Designing a nanobody against a Chlamydiota ferredoxin-type protein

The site on this target, a 2Fe-2S ferredoxin-type domain-containing protein from Chlamydiota, mixes nonpolar side chains with charges of both signs across strands, loops and short helices. A binder has to cover the greasy parts without stranding a charge away from water. All structures and binding outcomes here come from computer prediction, not measurement.

The target sequence: MVKIKFHQAQKELNVSSGSEFLDIPGLPIQFGCKHGTCGTCSIRILCGMENLTKISPREGQTLKQKDLDPTHRLACQCAINGPVEIF

The starting nanobody: QVQLVESGGGLVQAGGSLRLSCAASGATDDIVLFTWFRQAPGKEREFVAAVVTSNGKTTYLPSVKGRFTISRDNAKNTVYLQMSSLKPEDTAVYYCGGVSGYDYDTGSSKTYWGQGTQVTVSS

This is the structural model for those sequences.
Amino acid sequence: MVKIKFHQAQKELNVSSGSEFLDIPGLPIQFGCKHGTCGTCSIRILCGMENLTKISPREGQTLKQKDLDPTHRLACQCAINGPVEIF
Amino acid sequence: QVQLVESGGGLVQAGGSLRLSCAASGATDDIVLFTWFRQAPGKEREFVAAVVTSNGKTTYLPSVKGRFTISRDNAKNTVYLQMSSLKPEDTAVYYCGGVSGYDYDTGSSKTYWGQGTQVTVSS
């Protein structure tokens, strides 16, 4: 089990390693296109970025186009493999 | 590799102020986010504040917003946490953190931590 902590929402969950964020019920995250193009699911990673799946060029381009600095990920493109703390 | 060293902790009366410093050394150009976390005895580590190195944007734990200010002196590679209106519940070890940006070529990112500095607020 690995912990996901949301500091602004004051919520935490324990999930199986390898869980995709799209498949985790109850996350305080709004999802949109789910293909990494709209940016609606953007999240700021406070620590544990290394515990998320490798960022693709598409996700990176979308973050740049949406003016989201490199502390962000698109949750719809992520699975979690270790502890992560999100704002 | 990045080293983070906190200083400025101590004993202070409720309502008082302290400024914590975090001196960063090493490959600090790779750091995209500096953070402050705190941990009180028997509790889980709690986020306090963050500053983005590229644009200076700050983020705060709601209970400290308006009382604490995170800032960065780029020339000195030093991050500060100015704490005011301190309360006994702010008593904790305060840790400076740094997050490297995602490296597309290696697929890696890293989180760095300092050793912590004790802040004790007495009533």

Numbering runs sequentially along each chain, not by an antibody scheme. At the start, the binder's framework residues Glu44 and Arg45 form salt bridges with target Lys3 and Glu85, while Phe37, Phe47 and Trp113 pack against the target and all three CDR loops contribute contacts. This nanobody is the first working design, against which substitutions are compared.

The first design has serine in place of Asn55 in CDR2 and phenylalanine in place of Tyr102 in CDR3. The asparagine grazes target Asp69, and the tyrosine rests on target Ile55. Introducing the pair leaves predicted affinity about unchanged, so neither is kept. Ser55 has no lasting contact, while Phe102 meets target Ile55, Leu63 and Pro70. The tyrosine hydroxyl seems dispensable in these nonpolar surroundings.

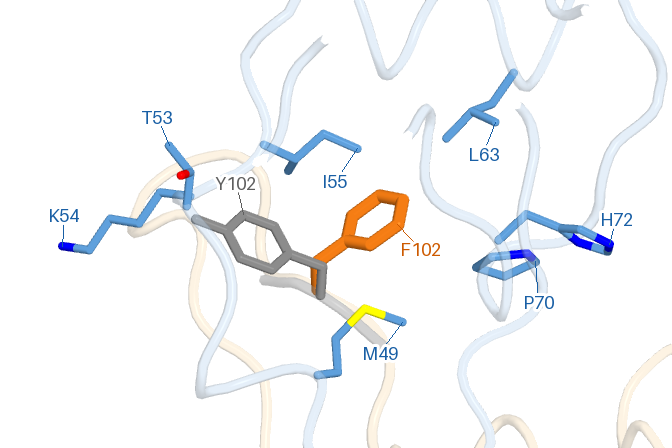
Phenylalanine (orange, new) in place of Tyr102 (gray, old), with target residues in blue, including Ile55, Leu63 and Pro70. These views use one predicted model apiece and draw its polar contacts as dashes; the text follows the consensus of the predictions, so the two can differ.

The next design puts tyrosine in place of Val52 in CDR2, which packs against target Asp69, and phenylalanine in place of Ser109 in CDR3, which lies on target Met49. Predicted binding after these substitutions deteriorates sharply, and both are dropped. No reliable pose emerges, so new contacts cannot be read. Either ring may be too large for its space.

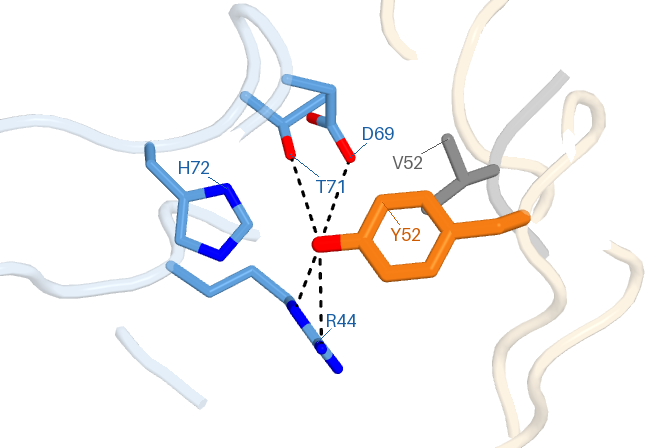
Tyrosine in place of Val52, near target Arg44, Asp69, Thr71 and His72.

Histidine in place of Val32 in CDR1 comes with leucine in place of Tyr102. The valine sits against target Pro70 and Thr71, the tyrosine against Ile55. In the predicted comparison, the advantage goes to the variant, which becomes the working design. His32 only brushes Thr71, but Leu102 packs on target Met49, Pro70 and Thr71. Nearby, binder Tyr104 gains contact with target Leu63 and Asp69 and a hydrogen bond to the Leu68 backbone. A smaller nonpolar residue may let CDR3 settle more snugly, though the histidine's share cannot be separated.

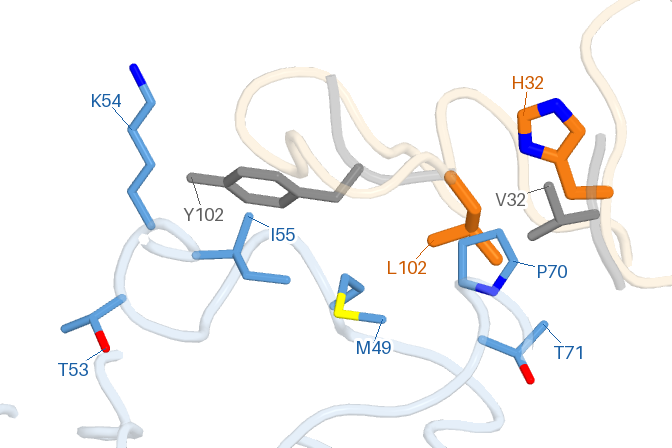
Leucine in place of Tyr102 and histidine in place of Val32, near target Met49, Ile55, Pro70 and Thr71.

Aspartate goes in place of Ser109, which now touches target Met49 and hydrogen-bonds to the backbone of Glu50. Computed affinity following this substitution turns out lower, and the serine stays. Asp109 packs against both residues but lacks the hydrogen bond. Setting one carboxylate beside another, next to a nonpolar methionine, is the likely cost.

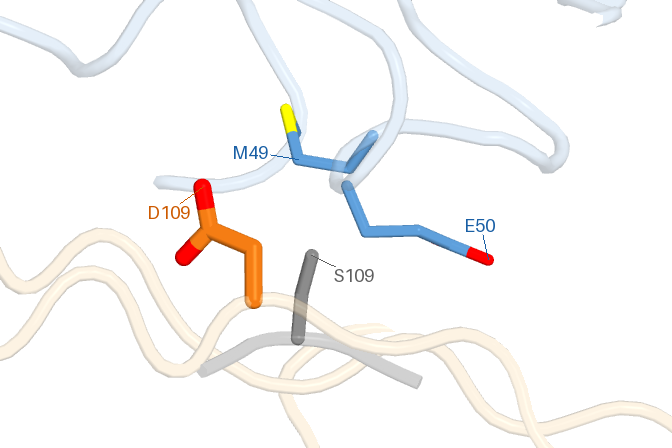
Aspartate in place of Ser109, beside target Met49 and Glu50.

Another design has aspartate in place of Tyr104. This CDR3 tyrosine spreads over target Gly60, Leu63, Lys64, Asp69 and Pro70 and hydrogen-bonds to the Leu68 backbone. Modelled binding strength seems lower than for the working design, so the tyrosine is retained. Asp104 holds no steady contact. A short, charged side chain presumably cannot replace the broad face of the ring, even with a target lysine nearby.

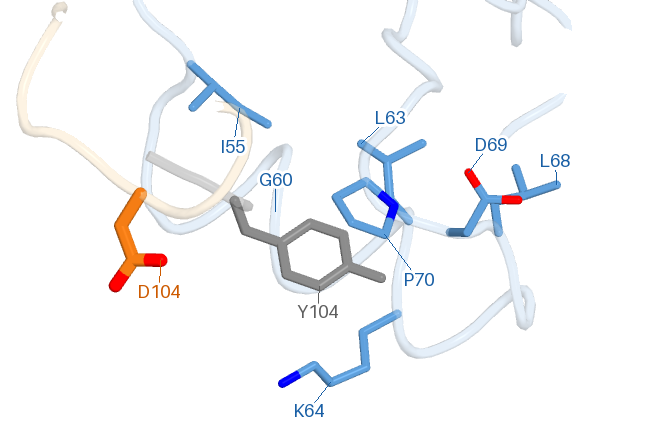
Aspartate in place of Tyr104, among target Ile55, Gly60, Leu63, Lys64, Leu68, Asp69 and Pro70.

Threonine goes in place of Ser100, a CDR3 residue with no regular partner on the target. Introducing it leaves expected affinity much as it was, and it is not adopted. Thr100 skims target Pro70 and Thr71. Binder Leu102 gains a backbone hydrogen bond with Pro70, while binder Leu33 and Phe47 lose contact with target Leu46, so gains and losses may cancel.

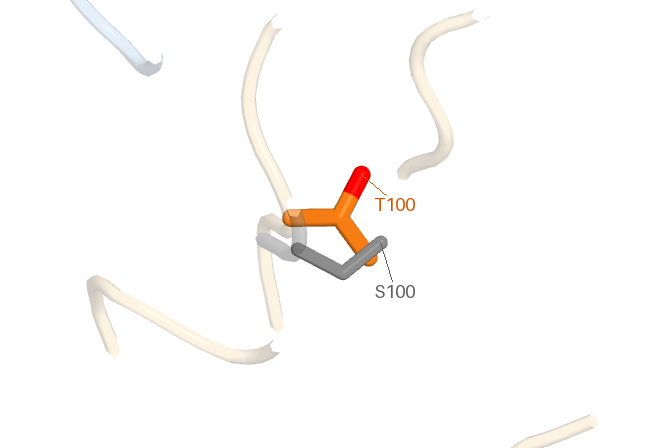
Threonine in place of Ser100, with the earlier binder laid onto the new pose and no target residue near enough to draw.

The following design has isoleucine in place of Thr59, a CDR2 residue lying against target Phe87. Predicted binding deteriorates, and the substitution is set aside. Ile59 touches target Arg44 as well as Phe87, and Leu102 again bonds to the Pro70 backbone. However, binder Glu44 loses a salt bridge it had formed with target Lys5, and CDR3 gives up contacts with Asp69 and Thr71. The extra bulk may shift the binder on the site.

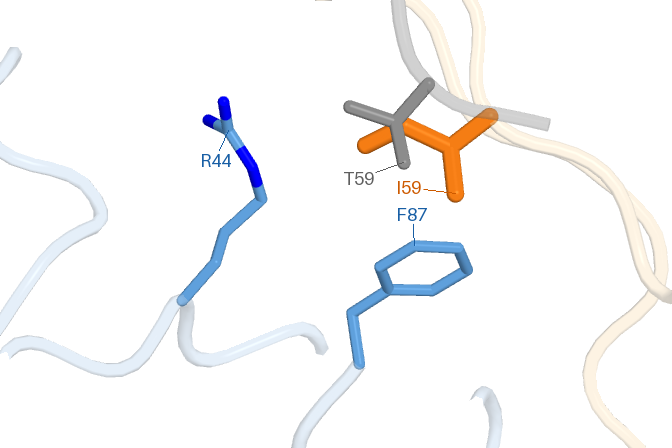
Isoleucine in place of Thr59, beside target Arg44 and Phe87.

Leucine in place of Thr59 alters the same contact with target Phe87. Against the working design, the prediction favors the variant, and it is carried forward. Leu59 packs on Phe87, and binder Leu102 gains contact with target Ile55 and the backbone hydrogen bond with Pro70. Both Leu102 contacts also appeared with isoleucine, so they do not explain the difference. Shape may: leucine branches farther from the backbone and could offer the ring a nonpolar surface with less crowding.

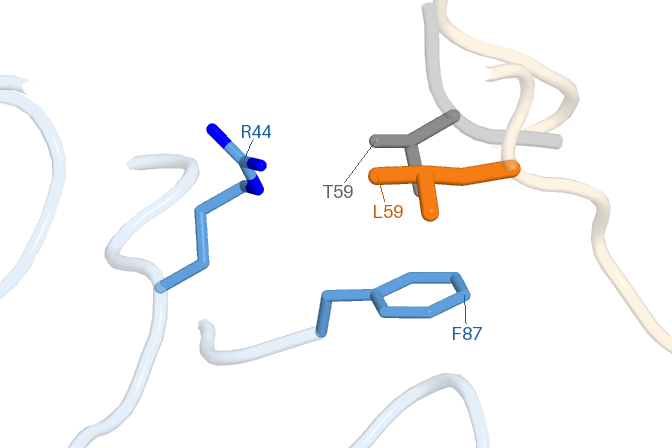
Leucine in place of Thr59, beside target Arg44 and Phe87.

Threonine in place of Ser100 returns, together with valine in place of Thr111, also in CDR3. The serine now grazes target Pro70, and Thr111 has no stable contact. Predicted affinity following the pair turns out much higher, and both enter the working design. Thr100 still only grazes Pro70, and Val111 lightly touches target Leu46 and Cys47. Such faint contacts do not account for so large a gain. Trading a hydroxyl for a methyl may suit this nonpolar patch, and Thr100 alone was neutral earlier, but valine is never tried by itself.

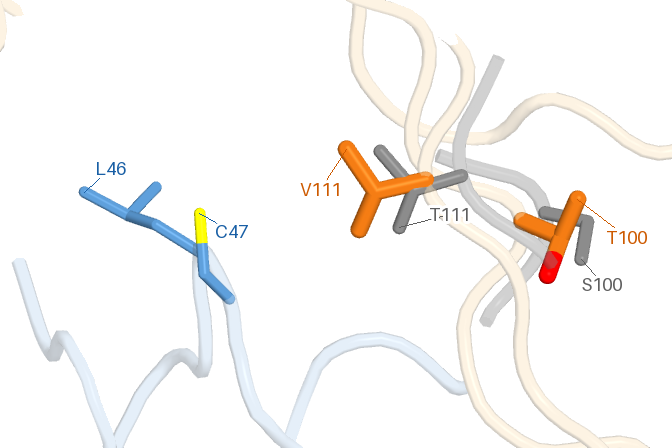
Valine in place of Thr111 and threonine in place of Ser100, with target Leu46 and Cys47.

Isoleucine goes in place of Thr28, a CDR1 residue that does not engage the target. Computed binding strength seems level with the working design, which stands. Ile28 also finds no partner, so its added nonpolar surface probably has nothing to cover.

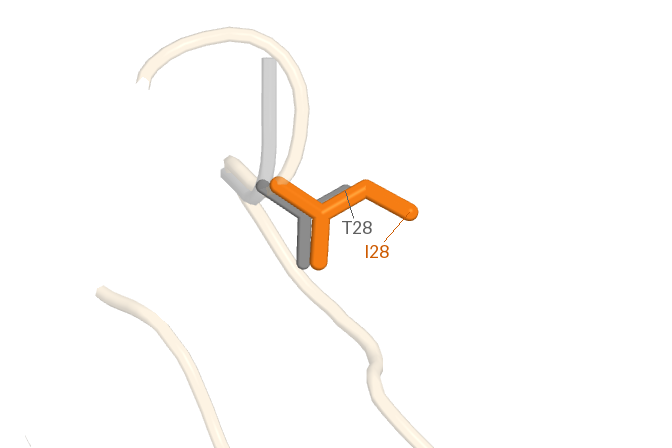
Isoleucine in place of Thr28, with no target residue close enough to show.

A further design has serine in place of Lys57 in CDR2 and lysine in place of Ser108 in CDR3. Lys57 sits near the like charge of target Arg44, while Ser108 has no steady contact. Introducing the two decreases predicted affinity, and neither is kept. Neither new residue engages the target. Farther off, binder Glu44 loses its salt bridge and Arg45 its backbone hydrogen bond, both with target Lys5, which may outweigh any relief of repulsion.

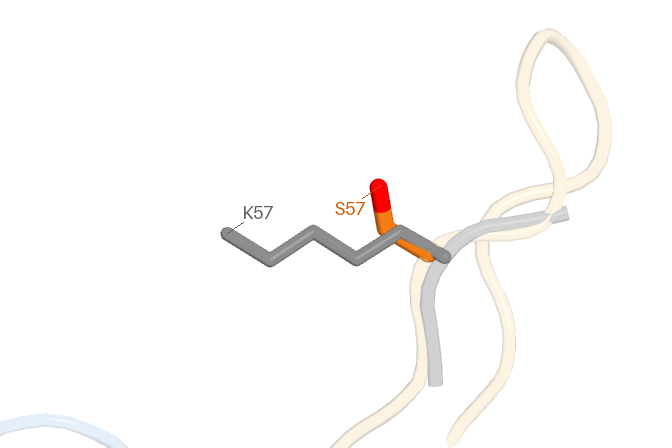
Serine in place of Lys57, with the earlier binder laid onto the new pose and no target residue in drawing range.

Tyrosine goes in place of Asp105, a CDR3 residue without a consistent target contact. Modelled binding deteriorates, so the aspartate remains. Tyr105 packs on target Lys64 and hydrogen-bonds to it, but binder His32 leaves target Pro70, Leu33 leaves Arg44, and Leu102 leaves Ile55. Despite some gains elsewhere, the new contact seems to come at the expense of established packing.

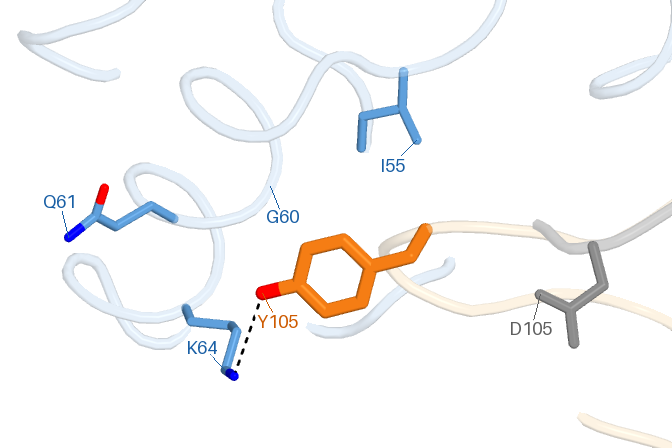
Tyrosine in place of Asp105, with the earlier binder laid onto the new pose, near target Ile55, Gly60, Gln61 and Lys64.

Next come serine in place of Asp29 in CDR1 and alanine in place of Val99 in CDR3. The aspartate has no target partner, and the valine brushes target Ile45, Leu46 and Thr71. The predicted comparison is a tie, and the working design is unchanged. Ser29 stays clear of the target and Ala99 just reaches Thr71, suggesting that the valine's glancing contacts add little.

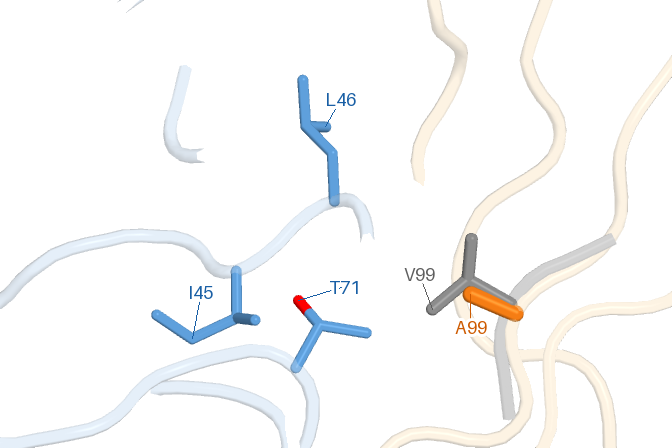
Alanine in place of Val99, near target Ile45, Leu46 and Thr71.

Leucine goes in place of Thr58, a CDR2 residue with no lasting target contact. Expected affinity turns out about unchanged, and the threonine stays. Leu58 makes no steady contact either. Though it adjoins position 59, its side chain probably points away from the site.

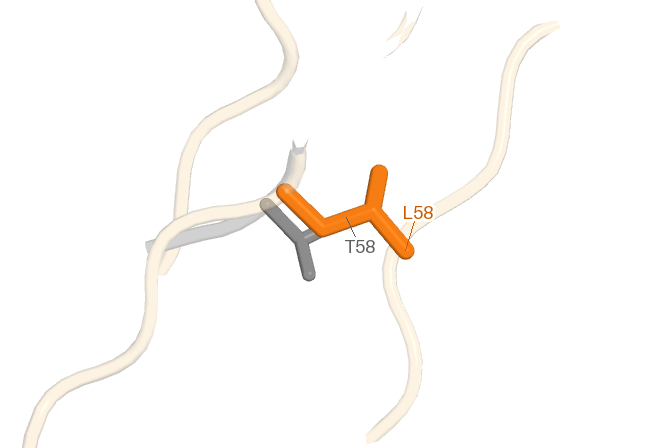
Leucine in place of Thr58, with no target residue near enough to draw.

Proline goes in place of Leu102, which packs on target Met49 and Ile55 and shares a backbone hydrogen bond with Pro70. Predicted binding strength seems far lower than for the working design, and the leucine is retained. Pro102 touches Met49 and Pro70 but loses Ile55 and the hydrogen bond. Proline has no amide hydrogen to donate and restricts the loop's shape, both likely reasons for the drop.

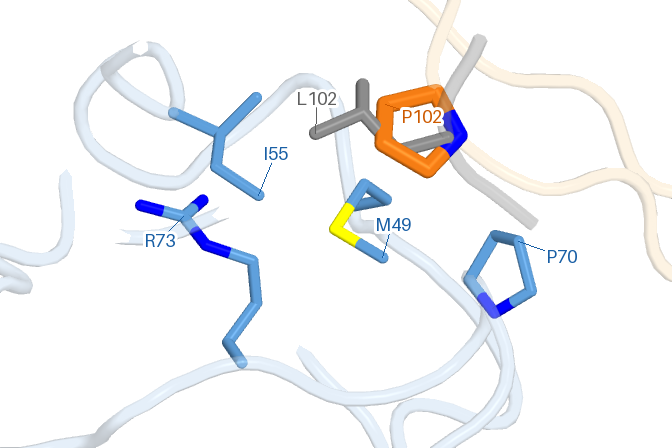
Proline in place of Leu102, among target Met49, Ile55, Pro70 and Arg73.

Methionine in place of Leu59 is paired with tryptophan in place of Gly101 in CDR3. The leucine now lies against target Arg44 and Phe87, and the glycine skims Pro70 and Thr71. Introducing both greatly decreases computed affinity, and they are discarded. Met59 keeps the leucine's partners. Trp101 packs on Pro70, but binder Leu102 loses its hydrogen bond there and Tyr104 slips off target Lys64. This suggests that the large ring displaces CDR3, although methionine may contribute to the loss.

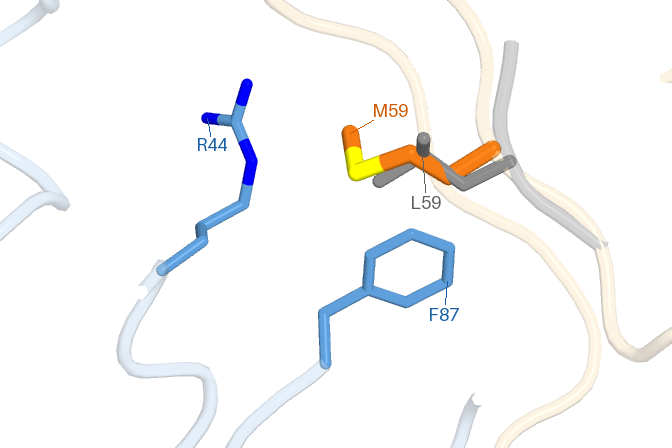
Methionine in place of Leu59, beside target Arg44 and Phe87.

Serine in place of Asp29 is combined with serine in place of Lys57. The aspartate still has no partner, and the lysine is still close to target Arg44. Predicted binding remains comparable, and neither substitution is taken up. Neither serine contacts the target. The like-charge pairing apparently costs little, and the earlier loss with Ser57 more likely involves the accompanying Lys108.

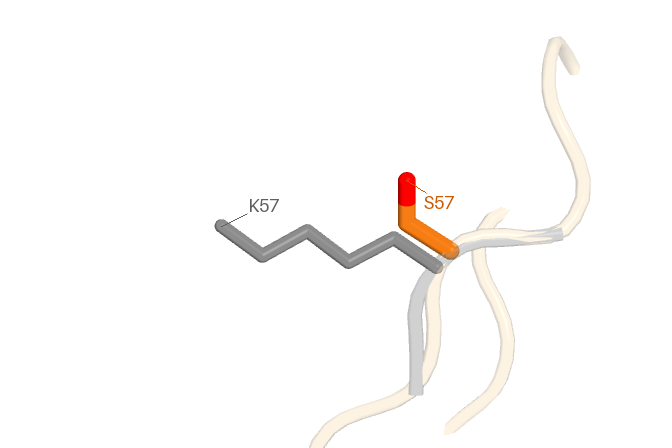
Serine in place of Lys57, with no target residue close enough to show.

The best design overall carries histidine in place of Val32, leucine in place of Thr59, threonine in place of Ser100, leucine in place of Tyr102 and valine in place of Thr111. It is predicted to bind far better than the starting nanobody, and its interface is modelled with confidence.

Its sequence: QVQLVESGGGLVQAGGSLRLSCAASGATDDIHLFTWFRQAPGKEREFVAAVVTSNGKTLYLPSVKGRFTISRDNAKNTVYLQMSSLKPEDTAVYYCGGVTGLDYDTGSSKVYWGQGTQVTVSS

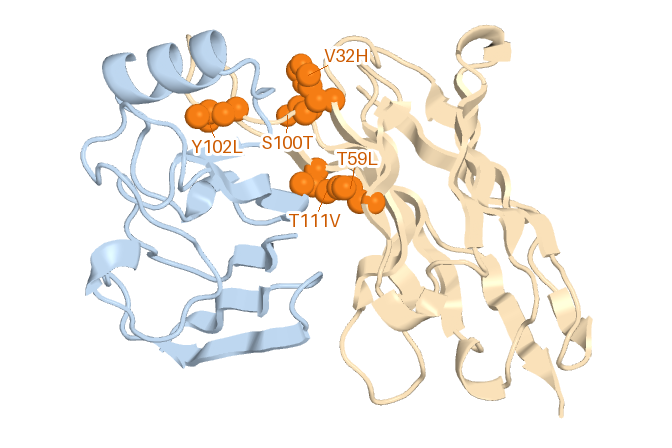
The whole final complex, with the target pale blue, the binder pale orange and the side chains that differ from the start as orange spheres.

For this target, the predictions favor close nonpolar packing from CDR3. Binder position 102 suits leucine, with its side chain on target Met49 and Ile55 and its backbone free to bond with Pro70. Position 104 suits tyrosine, covering target Ile55, Lys64 and Pro70, and position 109 a small, uncharged serine against Met49. In CDR2, leucine at 59 is preferred to threonine or isoleucine beside target Arg44 and Phe87. Thr100 and Val111 are favored as a pair, and His32, on target Asp69 and Pro70, is supported only together with Leu102.

The framework, never varied here, carries the rest of the modelled interface. Binder Glu44 pairs with target Lys3 and Lys5, and Arg45 with Glu85, while Phe37, Phe47 and Trp113 cover target His7, Leu46, Cys47 and Phe87.

The predictions disfavor proline at binder position 102, aspartate at 104 or 109, and tyrosine at 105. Large rings at 52, 101 and 109 and lysine at 108 are suspect, though each was tried only alongside another substitution. The changes tried at 28, 29 and 58, away from the target, bring no predicted gain.